Design review of a minibinder against a Neomicrococcus N-acetyltransferase domain-containing protein

Target sequence: MSDDQFSVHFADHPSRFELRDGDKAIGEARFKDVEVDGQAQRIFYHTVVSEEYGGQGLAGRLAAYALQRAEAENRVVVPVCPYIKAYVAKHPEYQTNSTAAQPRHLELLNSGGK

Starting binder sequence: ELSEEFLKSIIEFLKLQIKYFKKNGSKSPEEIIEQMEDEIKAQARLFSGFSDSEAIKKLIKKFKKKLKQ

Co-folded model of the target and the binder:
């Protein structure tokens, strides 16, 4: 709460939540918004935090931010990324707004710049 | 606990990739393996205290064998 050194910001190209130390980008959670069977979904497909910043709980802060934003924006979370998948499994409060990743989600991710 | 939860998430990730690429056939098995290995290594850094363990190496090796069948 009182530690404002780290912040999370939306960025585009690609759509992502970017973790920053001041102005320095040190991690990100990449996502793609899609509609599947009439449901607005947010596919999280890549999460990274710079190695030198490991062990400080920052990946978890990034995941929590990303999951809270999806809920606030009425998007169901689709965790393709192993870290986000594991995070949801460990935090029941996010499980009701999550659905399992399926091959069609990979198809949507791999269709490129469509 | 770190290792178990991470291994579970990696197994599910690999199963999804196998299911997708067997169905669509858009990349060679070698390309798929290389892509997944890089992502798995990147994900390992996110789990603090997790080392490149023999479990991860065995999992990747087992997965490669399944793709070559």
């Amino acid at each position: 709460m009182s530690d404002d050194q780290f912040s999370v910001h939306f960025a585009d190209h690609p759509s992502r939540f970017e973790l920053r130390d001041g102005d320095k980008a040190i991690g990100e959670a990449r996502f793609k918004d899609v509609e599947v069977d009439g449901q607005a979904q947010r596919i999280f497909y890549h999460t990274v935090v710079s190695e030198e910043y490991g062990g400080q709980g920052l990946a978890g802060r990034l995941a929590a931010y990303a999951l809270q934003r999806a809920e606030a924006e009425n998007r169901v979370v689709v965790p393709v990324c192993p870290y986000i998948k594991a995070y949801v499994a460990k935090h029941p409060e996010y499980q009701t707004n999550s659905t399992a990743a399926q091959p069609r989600h990979l198809e949507l991710l791999n269709s490129g710049g469509k | 606990e770190l290792s178990e939860e991470f291994l579970k998430s990696i197994i599910e990730f690999l199963k999804l990739q196998i299911k997708y690429f067997k169905k669509n056939g858009s990349k060679s098995p070698e390309e798929i393996i290389e892509q997944m290995e890089d992502e798995i290594k990147a994900q390992a850094r996110l789990f603090s205290g997790f080392s490149d363990s023999e479990a991860i190496k065995k999992l990747i090796k087992k997965f490669k064998k399944k793709l070559k069948q």

All structures and binding effects described here were computed, not measured.

In trial 1, E5D/L16Q/Q43L was predicted to bind far more loosely than the starting design and was dropped. In the binder's first helix, L16 had rested against target A101, Q102, P103 and L106, while in its second, Q43 had hydrogen-bonded to the backbone of target T47 and Y83. The variant could not be placed reliably, but reversing the polarity at both sites plausibly spoiled these interactions.

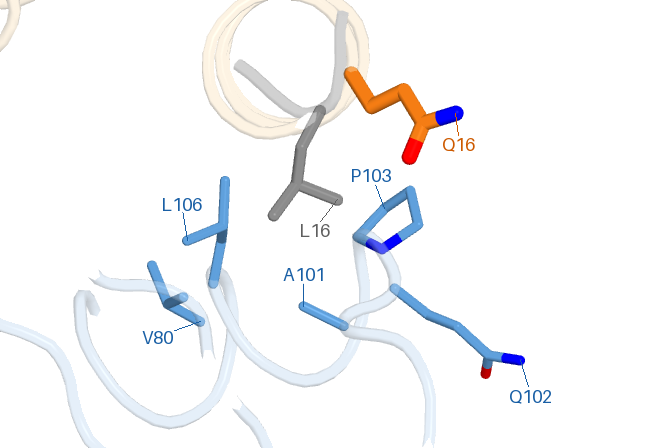
L16Q overlaid on the earlier pose, with the old side chain gray, the new one orange, and target V80, A101, Q102, P103 and L106 blue. These views use one predicted model apiece and draw its polar contacts as dashes; the text counts only contacts that most of the models share.

For trial 2, S9A/Q17H/L46M, the computed verdict was favorable, and all three mutations were kept. Binder A9 retained serine's contacts with target P82, K85 and A86, perhaps suiting that largely nonpolar patch better. Binder H17 settled against target L106, which glutamine had only grazed, and binder M46 held target T47, V48, V49 and Y83 but lost A59. No single mutation could be credited.

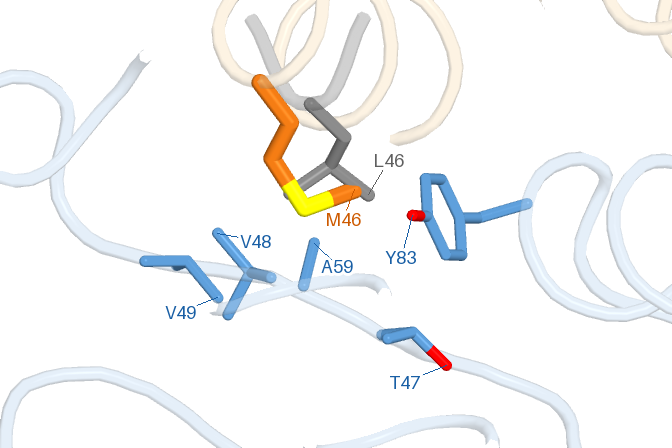
L46M beside target T47, V48, V49, A59 and Y83.

With E5Q/A9V/H17F in trial 3, affinity was expected to fall sharply, and the variant was discarded. No dependable pose emerged. Branched valine may have been too bulky where binder A9 had met target P82, K85 and A86, though either accompanying mutation could have been responsible.

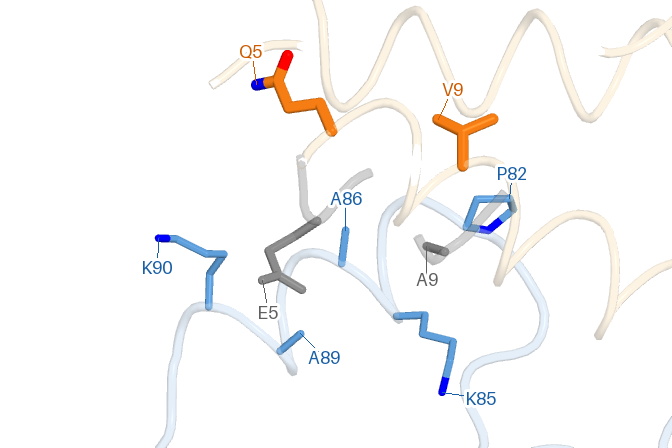
A9V and E5Q overlaid on the earlier pose, with target P82, K85, A86, A89 and K90.

Trial 4, F6D/Y20Q/R45Q, was modelled as binding more loosely and was not kept. Binder position 6 traded packing against target P82 and A86 for a salt bridge to K90. Binder Q20 lacked tyrosine's contact with target P103 and its hydrogen bond to N110. New charge pairs, including binder K23 with target E107, apparently did not compensate.

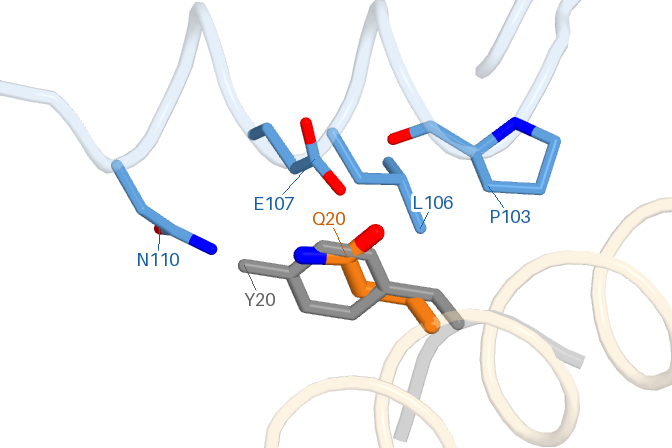
Y20Q beside target P103, L106, E107 and N110.

The predicted verdict on trial 5, E1N/E5D/E12T, was neutral, so the trial 2 design stood. Binder positions 1 and 12 had no lasting target contact before or after. The shorter binder D5 only brushed target A86, A89 and K90, suggesting that glutamate's packing there contributed little.

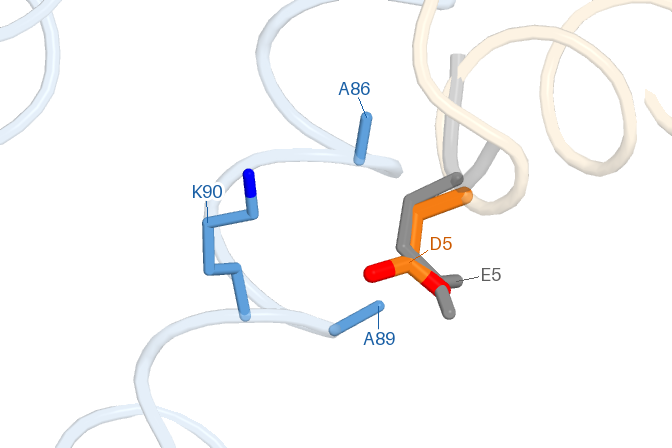
E5D beside target A86, A89 and K90.

With F13Y/F47Y/E54K in trial 6, affinity was expected to stay about level, and nothing was adopted. Binder Y13 lay against target V80 and P82 as phenylalanine had, while binder Y47 kept target Y83 and added a hydrogen bond to K90. Both sites seemed to tolerate a hydroxyl. Position 54, in the binder's third helix, stayed off the interface.

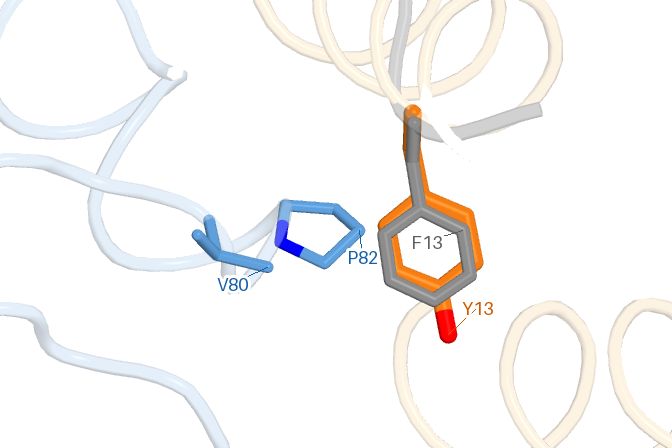
F13Y beside target V80 and P82.

In trial 7, E1S/F6M/Q43N was predicted to bind far more tightly and became the best design so far. Binder N43 gave up the backbone hydrogen bond to target T47, kept the one to Y83, and packed against Y83 as well as P82. The shorter amide may have seated the second helix better, since binder R45 gained packing with target E51, and binder M46 with target A59. However, binder M6 could also have helped by fitting more flexibly against target P82 and A86. Binder S1 made no stable contact.

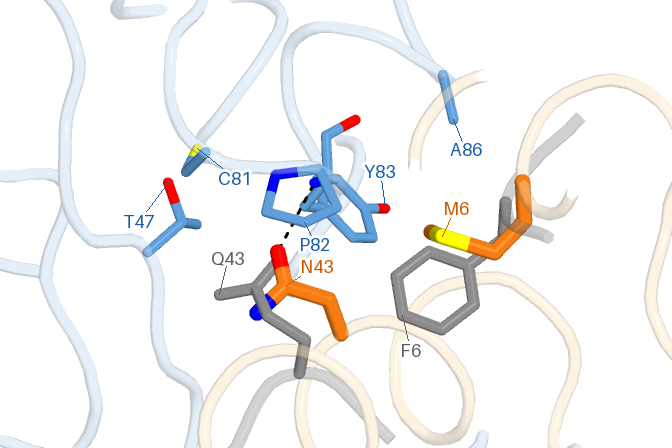
Q43N and F6M with target T47, C81, P82, Y83 and A86.

For trial 8, K23R/N24R/K65R, the computed verdict was neutral, and the trial 7 design remained. Binder position 23 exchanged a salt bridge with target E107 for contact with P103, while binder R24 and R65 did not engage the target. That bridge therefore looked replaceable.

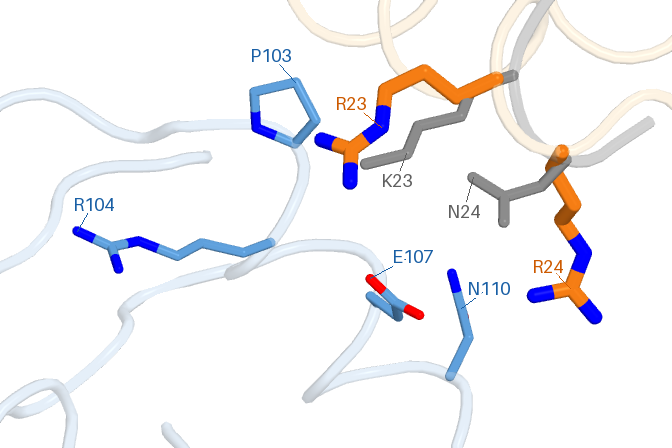
K23R and N24R with target P103, R104, E107 and N110.

With E5R/F13L/E39R in trial 9, predicted affinity dropped steeply, and the mutations were rejected. Binder E39 had hydrogen-bonded to target H46, whereas the longer, positive arginine only skimmed the surface. Binder L13 touched more target residues than phenylalanine had, and binder R5 added a hydrogen bond to the backbone of target A89. Lost contacts along the binder's second helix may have outweighed these additions.

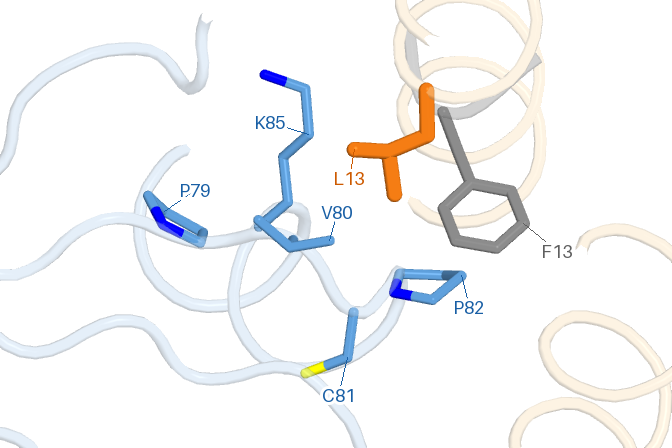
F13L beside target P79, V80, C81, P82 and K85.

Trial 10, E5K/E39L/R45M, was modelled as a looser binder and set aside. Binder K5 kept glutamate's neighbors, but the nonpolar replacements at 39 and 45 lost the hydrogen bond to target H46 and the salt bridge to target E51. Binder N43 also came away from target P82 and Y83, again suggesting that the second helix depended on polar anchors.

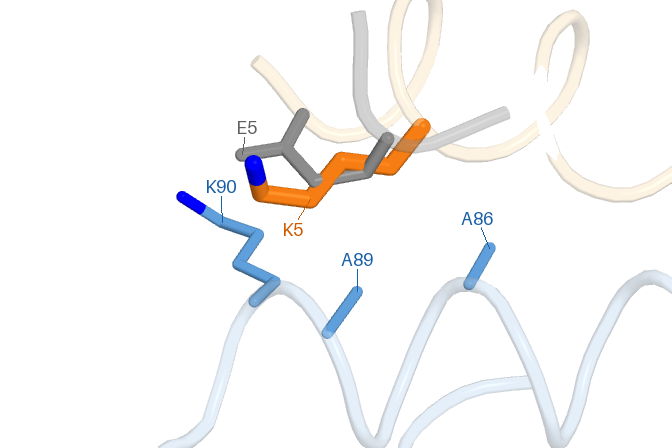
E5K beside target A86, A89 and K90.

The predicted verdict on trial 11, K19V/Y20L/F47Y, was neutral, leaving the best design so far unchanged. Binder V19 still met target P103, and binder L20 held target L106 while losing E107 and N110. Binder Y47 kept target Y83 and A86 but lost Y87 and K90. The remaining hydrophobic packing may have been sufficient.

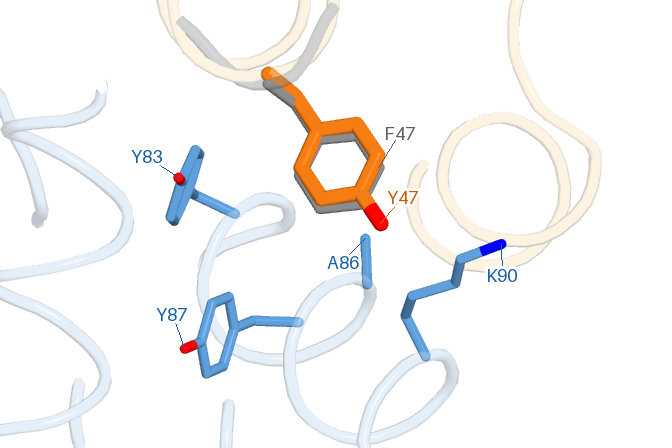
F47Y beside target Y83, A86, Y87 and K90.

With E12D/I32A/F50P in trial 12, affinity was expected to increase, and the set was carried forward. Binder D12 formed a salt bridge with target K85 where glutamate had found no steady partner, perhaps because the shorter chain positioned its charge better. Binder N24 also gained a hydrogen bond to target E107. The binder's A32, in the second helix, and P50, in a loop, lay off the interface, so any contribution from them was presumably indirect.

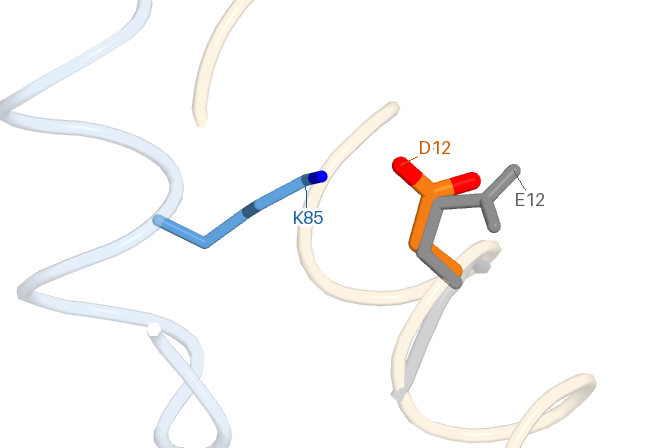
E12D beside target K85.

In trial 13, K15A/K23R/E54R was predicted to bind much like the trial 12 design and was not adopted. Arginine at binder position 23 again swapped the bridge with target E107 for contact with P103, at no apparent cost. Binder positions 15 and 54 remained without target partners.

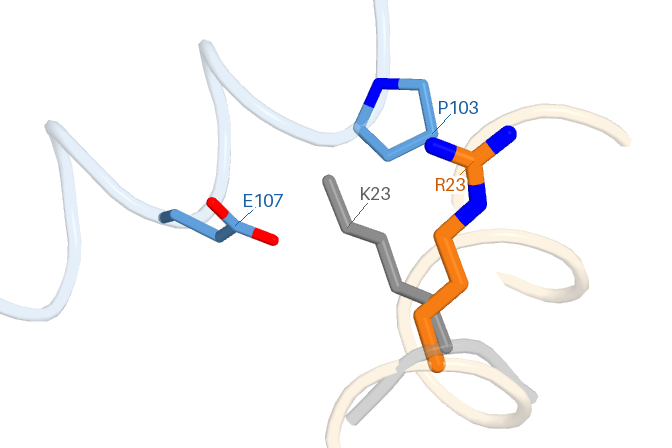
K23R beside target P103 and E107.

For trial 14, M6E/N24A/M46L, the computed verdict was unfavorable, and the set was dropped. Binder E6 left target P82 and A86 for a salt bridge with K90, echoing aspartate in trial 4, and binder A24 lost the hydrogen bond to target E107. Binder L46 touched the same residues as methionine, so the contacts pointed more toward the other two mutations.

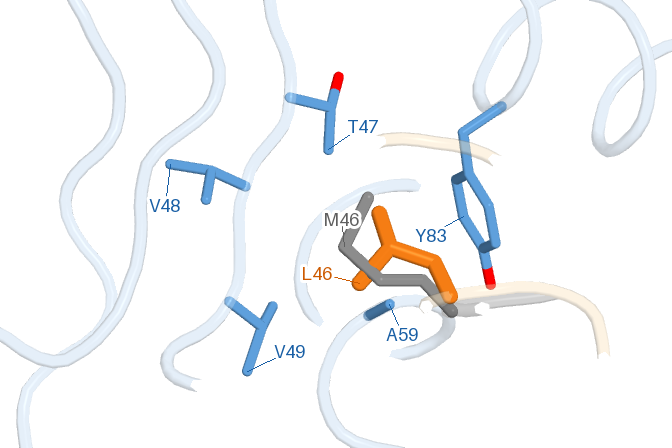
M46L beside target T47, V48, V49, A59 and Y83.

With D12E/E39I/M46Y in trial 15, affinity was expected to decrease greatly, and the variant was rejected. Binder Y46 only grazed target Y83, suggesting that the ring did not fit where methionine and leucine had. Binder N43 lost its hold on target P82 and Y83, and the other two mutations removed the links to target K85 and H46.

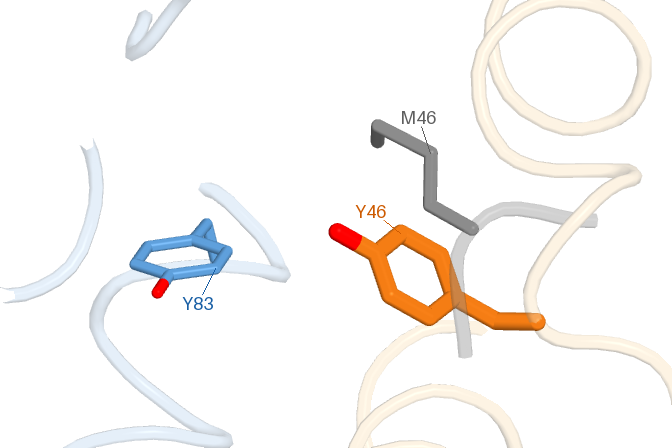
M46Y near target Y83, with the old binder overlaid on the new pose.

Trial 16, K19M/N43L/R45Y, was predicted to bind far more loosely and was discarded. Binder L43 still touched target P82 and Y83, but its side chain could not hydrogen-bond to the backbone. Binder Y45 stayed against target E51 without the salt bridge. Closer packing of binder M19 on target P103 apparently could not offset these polar losses.

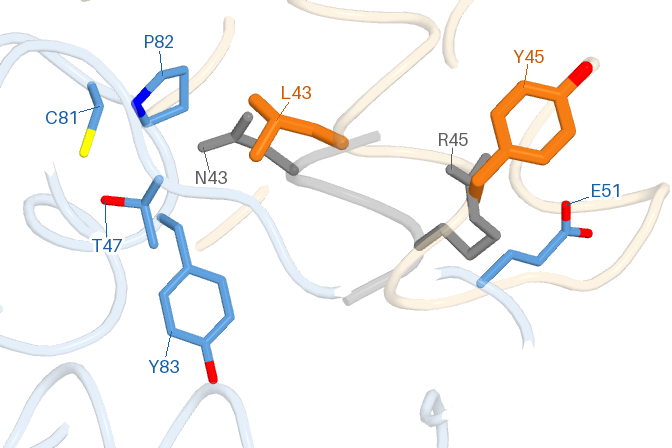
N43L and R45Y with target T47, E51, C81, P82 and Y83.

The best design overall came from trial 12 and carried E1S/F6M/S9A/E12D/Q17H/I32A/Q43N/L46M/F50P. It was predicted to bind far better than the start, with a confidently modelled interface.

Final binder sequence: SLSEEMLKAIIDFLKLHIKYFKKNGSKSPEEAIEQMEDEIKANARMFSGPSDSEAIKKLIKKFKKKLKQ

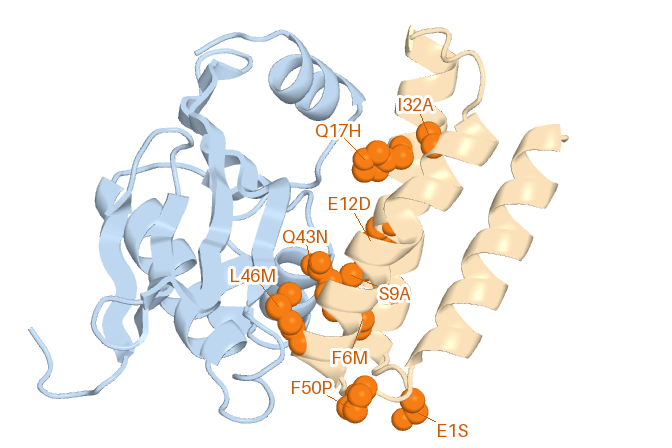
The final complex, with the target pale blue, the binder pale orange and side chains that differ from the start as orange spheres.

Because mutations always came in groups, the preferences at individual positions remained inferences. On the binder's first helix, the predictions favored a largely nonpolar face: M6, a small A9 and an aromatic residue at 13 around target P82, with binder L16, H17 and a tyrosine or leucine at 20 against target L106. Binder D12 supplied a charge partner for target K85.

On the binder's second helix, they favored N43 bonded to the backbone of target Y83, glutamate at 39 for target H46, and arginine at 45 for target E51. Alongside these belonged a flexible hydrophobic residue such as methionine at 46, against target T47 to V49, and an aromatic ring at 47 against target Y83. They argued against acids at binder position 6, leucine at 43, tyrosine at 46, nonpolar or positive replacements for E39 and, less certainly, extra bulk at 9. An added salt bridge or hydrogen bond did not by itself ensure better predicted binding, particularly where it displaced packing on target P82.